Biochemist: The target is a Pseudomonas toxin of the RelE/ParE family, from a type II toxin-antitoxin system, and the binder is an antibody Fv.

Target sequence: MRQVLFSALARDDLLQVARFIALDNPERARTFVGELRMQCARLIEQPNLGVSRDDCAKGLRMLPHGRYLIFYCLADDEIKVERVLHSARDIGRLFEKNSIDH

Starting design: VH: EVQLVQSGAEVKKPGESLKISCKGSGYTFTLFEIGWVRQMPGKGLEWMGIIYPGDSNTRYSPSFQGQVTISADKSITTAYLQWSSLKASDTAMYYCARVGPLKEYGYWGQGTLVTVSS VL: DIVMTQTPLSSPVTLGQPASISCRSSQSLVTINLSTYLSWLQQRPGQPPRLLIYDVSYRASGVPDRFSGSGAGTDFTLKISRVEAEDVGVYYCMQDVEYPATFGGGTKVEIK

The predicted pose of the binder on its target:
């Protein structure tokens, strides 16, 4: 059965998203990160839901939710969420500096 | 609905090994960490450690480091707590819990009572 | 390790009256991002713990509004505005600001 899991960097990304939103609204931080996790869970049934971002890294796909972008790869029976980044970030530069998991 | 179902009560002798389980259901298991908590008879709660089942990354309370092994099998959505050699002082109730995005322990297993007596 | 000290150890309360439980940490629980990972748990007799309050003051789903949390820094309080029979049990504060996570010693709430 296909599984979805987070990279170490993605887990830190989610914690930072929660911390950032919680400065103003801890209840919204919890629900928004929950929404991000639900979007990741959809990839089990719909692995191609995100758009290709091969321009950033081979095999990379991207699924937006709110102002955040979920970056993931498909490998074997696993969907690995590599990063969860705010859409205002310079995404291309980040993957060049952090091209570890593609 | 989110559930954590633990394995049944155990009666053991000192020196025996034991592996107890915590099966998660109703959610995507690899998107959350699982924590383990001990409660000795008549005593409070003690944090034992935590695992991320996606990659088995595990951290232990210093009080429990080297005393137990925390593991997970994500293919069957199950976390484990394991002793290679039980002591009478391991007699306690053991809980697993799912850890949320604000580090809240929002869902708990029913507990596994481990009794170790000679 | 951060030590969490709860007072009182036991709180016998008349039905319908308020209860107040204090939790003090050995160091400030404020993170760089000003989040405080301080939770309150309820353990009814013979039951597993149940989350009541997270992030100091936010009620978990299904928790009645008679439960409220407050505090900052090193001093935190759980209040039950009108104690009901179902509130009997032991209450724990918990921090996960610094590794390892730690619990308070517990406060027993009982009906007198």
């Amino acid at each position: 059965m296909r599984q979805v899991l987070f990279s170490a960097l993605a887990r830190d990304d989610l914690l930072q998203v929660a911390r950032f939103i919680a400065l103003d609204n801890p209840e919204r931080a919890r629900t928004f990160v929950g929404e991000l996790r639900m979007q990741c869970a959809r990839l089990i049934e719909q692995p191609n839901l995100g758009v290709s971002r091969d321009d950033c890294a081979k095999g990379l796909r991207m699924l937006p939710h709110g102002r955040y972008l979920i970056f993931y790869c498909l490998a074997d029976d696993e969907i690995k969420v590599e990063r969860v980044l705010h859409s205002a970030r310079d995404i291309g530069r980040l993957f060049e500096k952090n091209s570890i998991d593609h | 609905e989110v559930q954590l179902v633990q394995s049944g009560a155990e009666v053991k002798k000192p020196g025996e090994s034991l592996k107890i389980s915590c099966k998660g259901s109703g959610y995507t298991f690899t998107l959350f960490e699982i924590g383990w908590v001990r409660q000795m008879p008549g005593k409070g709660l003690e944090w034992m450690g935590i695992i991320y089942p996606g990659d088995s990354n595990t951290r232990y309370s210093p009080s429990f480091q080297g005393q137990v092994t925390i593991s997970a099998d994500k293919s069957i959505t199950t976390a484990y707590l394991q002793w290679s050699s039980l002591k009478a002082s391991d007699t306690a109730m053991y809980y697993c819990a799912r850890v949320g995005p604000l580090k809240e322990y929002g869902y708990w297993g029913q507990g596994t009572l481990v009794t170790v007596s000679s | 390790d951060i030590v969490m000290t709860q007072t009182p150890l036991s709180s016998p309360v008349t039905l319908g009256q308020p209860a107040s439980i204090s939790c003090r940490s050995s160091q400030s629980l404020v993170t760089i991002n000003l989040s405080t990972y301080l939770s309150w748990l309820q353990q009814r007799p013979g039951q597993p713990p149940r989350l009541l309050i997270y992030d100091v003051s936010y009620r978990a789903s299904g928790v009645p509004d008679r439960f409220s949390g407050s505090g900052a820094g090193t001093d935190f309080t759980l209040k039950i505005s009108r104690v009901e029979a179902e509130d009997v049990g032991v209450y724990y504060c918990m921090q996960d600001v610094e590794y390892p996570a730690t619990f308070g010693g517990g406060t027993k709430v009982e009906i007198k």

Where does the antibody sit?

Structural biologist: It covers a helical surface carrying the toxin's R11, R19, P26, R30 and R37, along with the strand from Q3 to F6. Numbering is sequential along each chain, with no antibody scheme. All structures and binding outcomes here are computed, and none has experimental support.

Biochemist: Take the candidate with N to I at position 33, in light CDR1. How does it fare?

Structural biologist: It is predicted to bind far worse than the start. Light N33 rests against the toxin's R19, while the isoleucine version has no reliable placement. A branched, oily side chain may be a poor neighbour for that arginine.

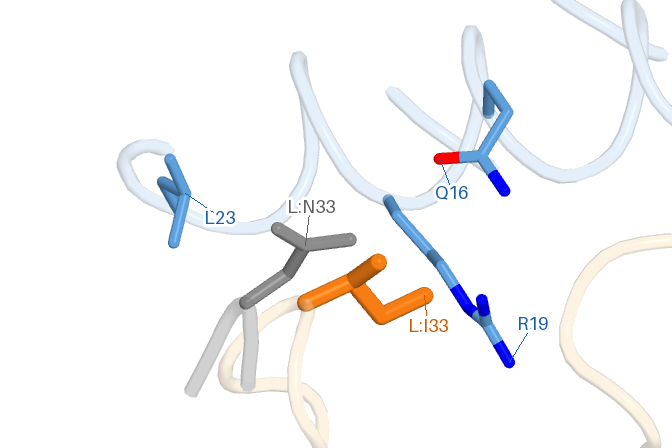
N to I at light position 33 near toxin Q16, R19 and L23, with the old side chain gray, the new one orange and target residues blue. Only one of the repeated predictions is pictured each time, with dashes for its possible hydrogen bonds; the text counts only contacts that most of the models share.

Biochemist: What about Y to F at position 52 in heavy CDR2, with Y to N at position 58 in light CDR2?

Structural biologist: The pair is predicted to impair binding severely. Heavy Y52 hydrogen-bonds to the backbone of toxin F6 and lies against F6 and R11, while light Y58 meets toxin P26. One mutation removes a hydroxyl and the other a ring, but the resulting complex is uncertain and the blame cannot be divided.

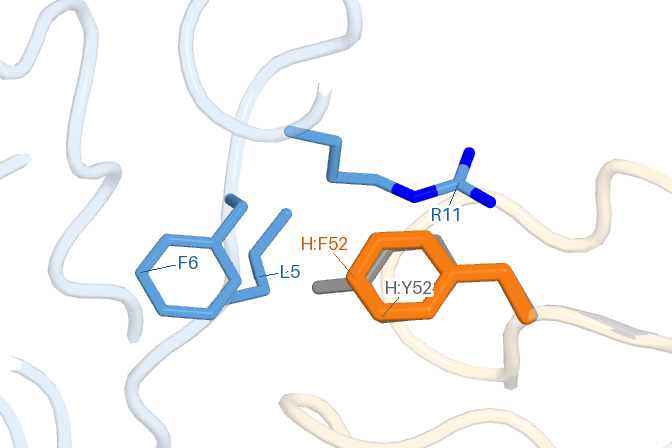
Y to F at heavy position 52, with toxin L5, F6 and R11.

Biochemist: And Y to F at heavy position 52 with Y to F at position 37, in light CDR1?

Structural biologist: That candidate is predicted to bind worse. Both rings survive, but without the hydroxyls that link heavy Y52 to toxin F6 and light Y37 to toxin R19. Losing those hydrogen bonds is a plausible cause, though no dependable structure confirms it.

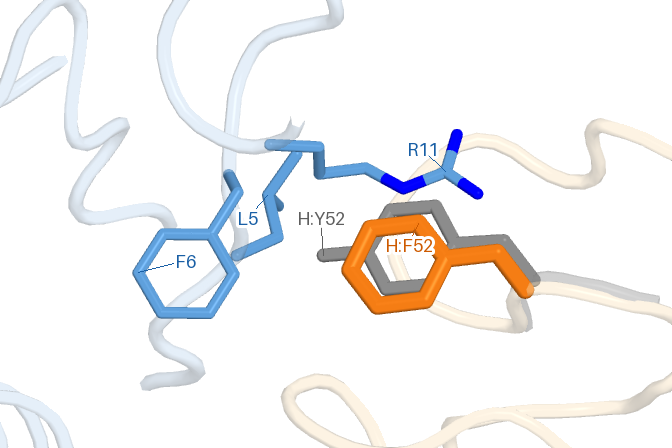
Toxin L5, F6 and R11 around the mutation Y to F at heavy position 52.

Biochemist: What does Y to E at heavy position 52 do?

Structural biologist: It is predicted to impair binding greatly. Glutamate could in principle pair with toxin R11, but no convincing arrangement emerges. Its charge apparently cannot replace tyrosine's packing and backbone hydrogen bond.

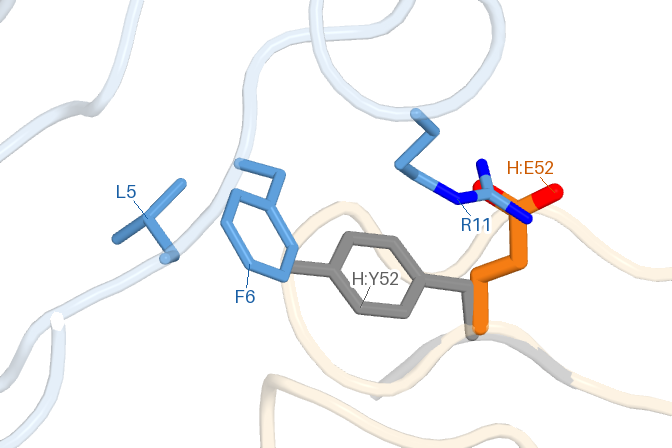
Y to E at heavy position 52, beside toxin L5, F6 and R11.

Biochemist: How about T to M at position 28, in heavy CDR1?

Structural biologist: This one is predicted to bind much worse. Heavy T28 only grazes toxin V4, A41 and I44. Methionine suits such nonpolar company chemically, so its length may be the trouble, but its contacts are unresolved.

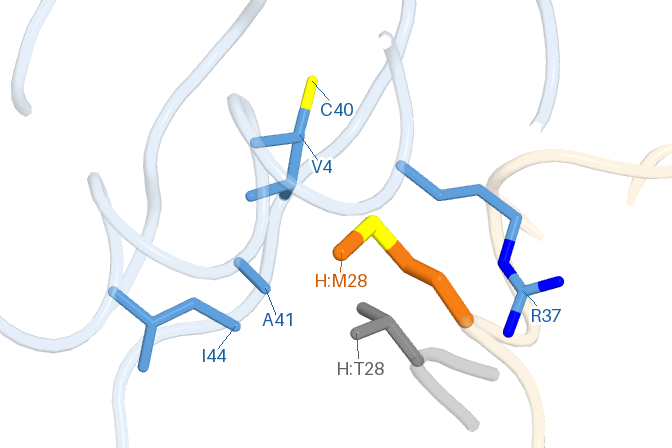
T to M at heavy position 28, with toxin V4, R37, C40, A41 and I44.

Biochemist: And L to D at position 34, in light CDR1?

Structural biologist: Predicted binding is far worse. Light L34 makes a hydrophobic contact with toxin L23, and the mutant cannot be placed with confidence. Aspartate would presumably shed water there without finding an opposite charge.

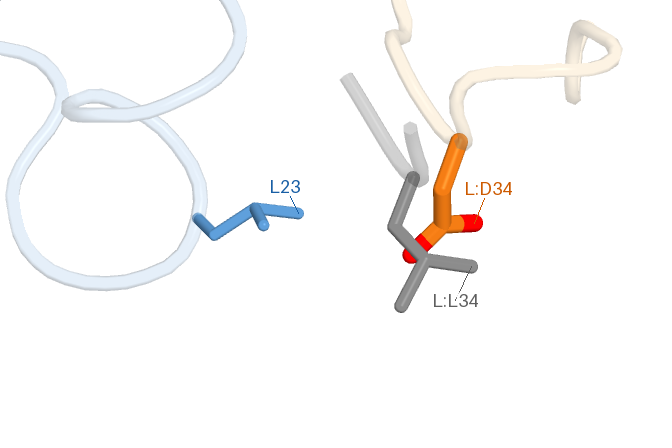
L to D at light position 34, next to toxin L23.

Biochemist: What happens with T to V at heavy position 28?

Structural biologist: It is predicted to improve binding. Valine settles against toxin I44, which threonine only brushes. Elsewhere, heavy L102 gains contact with toxin A29, and heavy L31 loses toxin V4. Valine replaces a hydroxyl with a methyl at nearly the same size, so this patch seems to favor a compact nonpolar group over a long one. This becomes the best design so far, and the candidates that follow carry heavy V28.

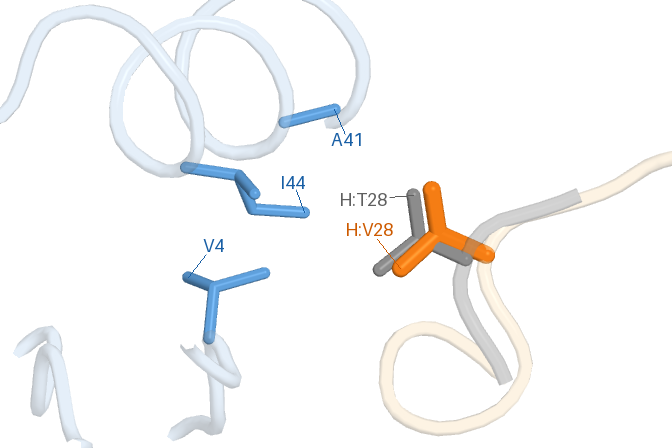
T to V at heavy position 28, with toxin V4, A41 and I44.

Biochemist: On that background, what about Y to E at heavy position 52 plus Y to R at light position 58?

Structural biologist: Together they are predicted to impair binding sharply. Charged side chains replace the rings that meet toxin F6, R11 and P26, and no trustworthy complex results. The glutamate is already unfavorable alone, so this says little about the arginine.

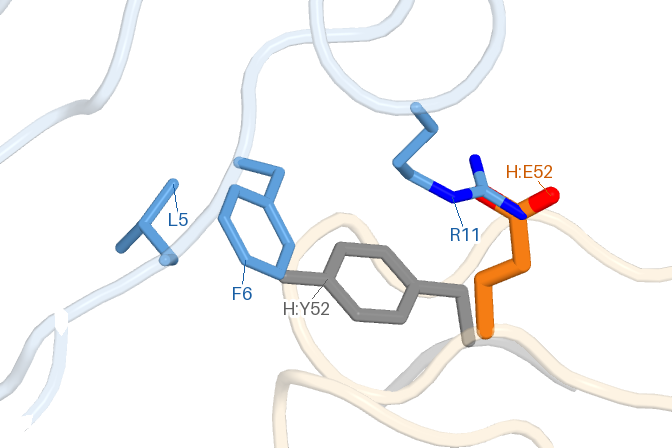
Toxin L5, F6 and R11 around the mutation Y to E at heavy position 52.

Biochemist: And T to L at position 30, in heavy CDR1?

Structural biologist: The candidate is predicted to bind far worse. Heavy T30 hydrogen-bonds to the backbone of toxin V4. Where leucine would sit is unclear, but it is bulkier and has no hydroxyl, which probably suits that strand poorly.

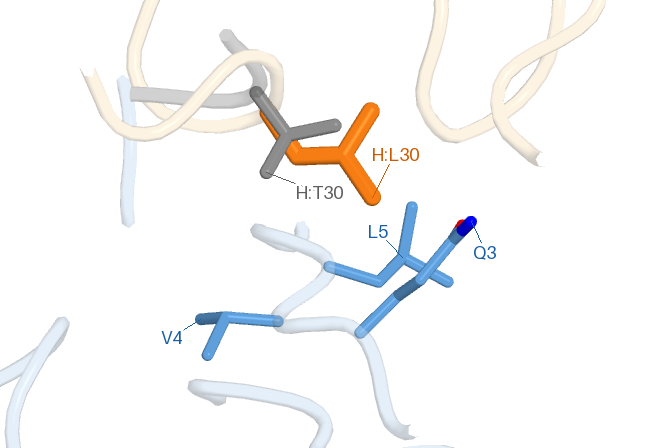
T to L at heavy position 30, beside toxin Q3, V4 and L5.

Biochemist: What does Y to F at heavy position 52 do by itself?

Structural biologist: Alone, it is predicted to impair binding severely. Phenylalanine keeps the ring that lies against toxin F6 and R11, yet the binding mode becomes uncertain. Only the hydroxyl is missing, which points to its bond with the F6 backbone as important.

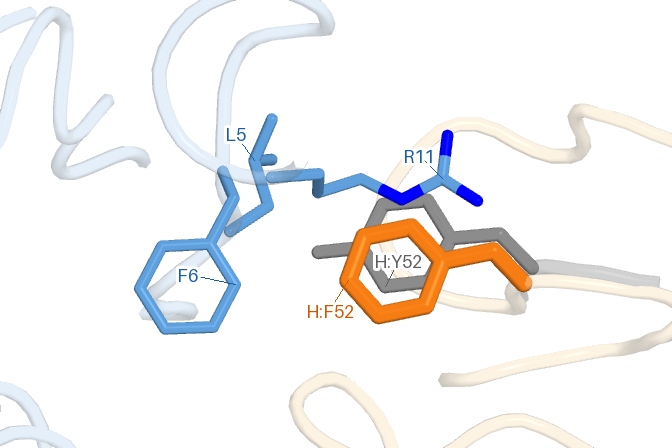
Y to F at heavy position 52, near toxin L5, F6 and R11.

Biochemist: How about N to D at light position 33?

Structural biologist: It is predicted to leave binding about the same. Aspartate touches toxin R19 as asparagine does, without forming a salt bridge. A close approach between the positive charges of heavy K103 and toxin R19 disappears, to no evident benefit. Small polar residues seem acceptable here, and the best design so far keeps asparagine.

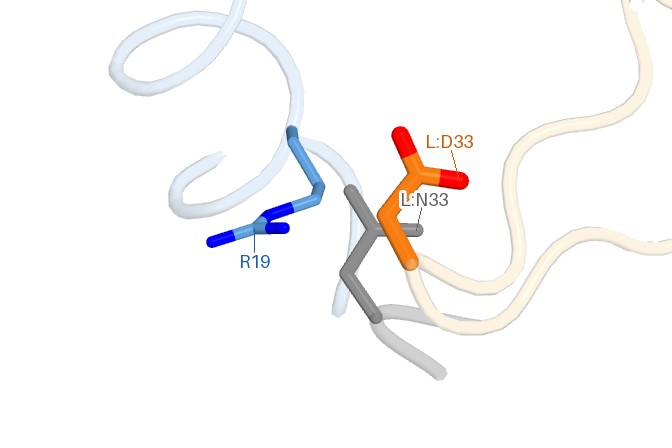
N to D at light position 33, with toxin R19.

Biochemist: And P to K at position 101, in heavy CDR3?

Structural biologist: Binding is predicted to be much worse. The proline nestles against toxin R30 and V33, whereas the lysine mutant has no well-defined fit. Lysine may repel R30, or the loop may need proline's rigidity.

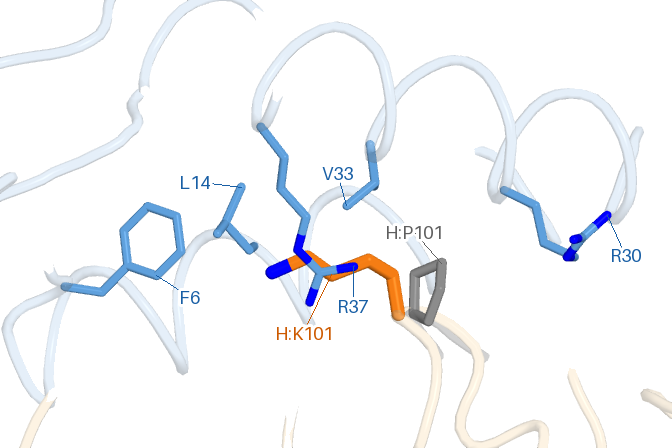
P to K at heavy position 101, with toxin F6, L14, R30, V33 and R37.

Biochemist: What about Y to N at position 54, in the light framework?

Structural biologist: That mutation is predicted to impair binding greatly. In the best design so far, light Y54 both lies against toxin R30 and hydrogen-bonds to it. Asparagine is probably too short to do both, although its own contacts cannot be read reliably.

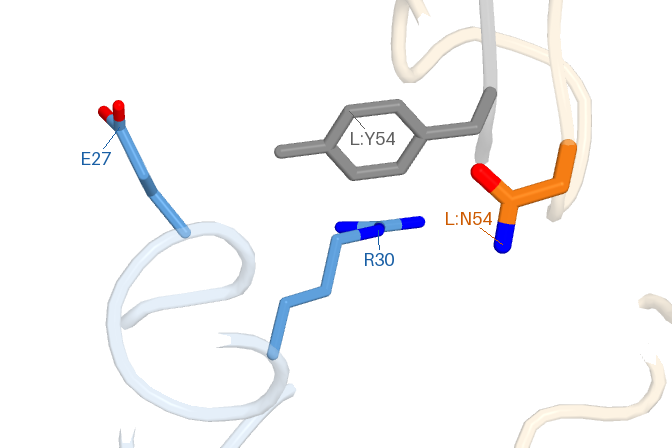
Y to N at light position 54, near toxin E27 and R30.

Biochemist: How does N to D at position 57 in heavy CDR2 fare, together with I to S at position 32 in light CDR1?

Structural biologist: This candidate is predicted to bind far better. Heavy N57 hardly reaches toxin R11, but aspartate forms a salt bridge with it, joining heavy E33. Light position 32 has no persistent toxin contact before or after, and light N33 loses its contact with toxin R19. The salt bridge is the likeliest explanation, but neither mutation appears alone, so the credit stays open. Both are carried forward.

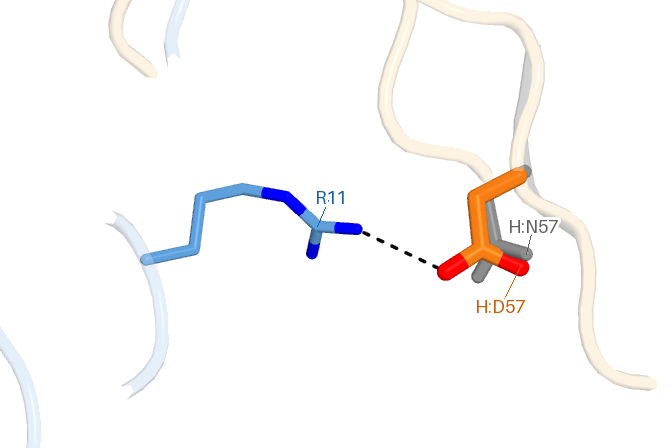
N to D at heavy position 57, with toxin R11.

Biochemist: And D to W at position 55, in light CDR2?

Structural biologist: It is predicted to improve binding over the best design so far, and it is kept. Aspartate touches toxin P26, while tryptophan covers both A22 and P26, a nonpolar surface that plausibly suits a broad ring. Light Y58 gains toxin E27 and light N33 regains toxin R19, while packing is lost between heavy P101 and toxin R30 and between light Y37 and toxin R19.

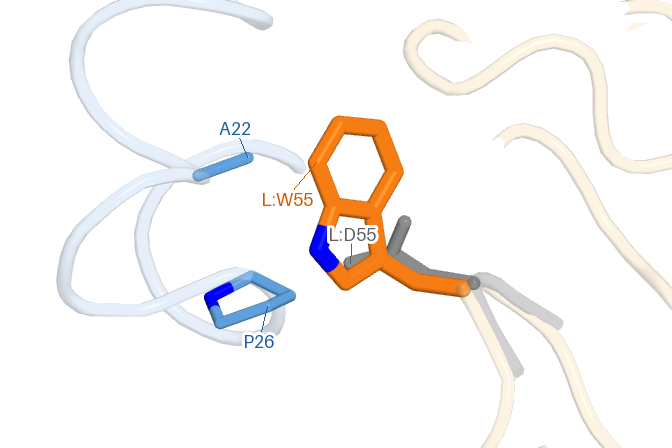
D to W at light position 55, beside toxin A22 and P26.

Biochemist: Which design ranks highest overall?

Structural biologist: The one with heavy V28 and D57 and light S32 and W55. It is predicted to bind far better than the start, with a confidently modelled interface.

Final design: VH: EVQLVQSGAEVKKPGESLKISCKGSGYVFTLFEIGWVRQMPGKGLEWMGIIYPGDSDTRYSPSFQGQVTISADKSITTAYLQWSSLKASDTAMYYCARVGPLKEYGYWGQGTLVTVSS VL: DIVMTQTPLSSPVTLGQPASISCRSSQSLVTSNLSTYLSWLQQRPGQPPRLLIYWVSYRASGVPDRFSGSGAGTDFTLKISRVEAEDVGVYYCMQDVEYPATFGGGTKVEIK

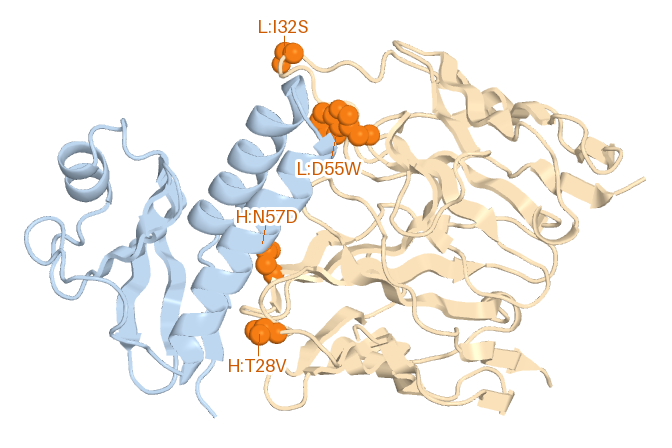
The whole final complex, with the toxin pale blue, the antibody pale orange and side chains that differ from the start as orange spheres.

Biochemist: So what does this target want from a binder?

Structural biologist: The predictions favor hydroxyls at heavy T30 and Y52 that bond to the toxin's strand backbone, and acidic partners for its arginines: heavy E33 and D57 for R11, and heavy E104 for R30. Toxin R30 also seems to want the tyrosine at light 54. Nonpolar patches favor side chains of matching size: compact heavy V28 at toxin I44, heavy P101 at V33, light L34 at L23 and broad light W55 over A22 and P26. Heavy L31, F32, K74 and L102 also carry the modelled interface, though no candidate varies them.

The predictions argue against replacing heavy Y52, even with phenylalanine, and against methionine at heavy 28, leucine at heavy 30, isoleucine at light 33 and asparagine at light 54. They also disfavor charges at nonpolar contacts, as with aspartate at light 34 or lysine at heavy 101.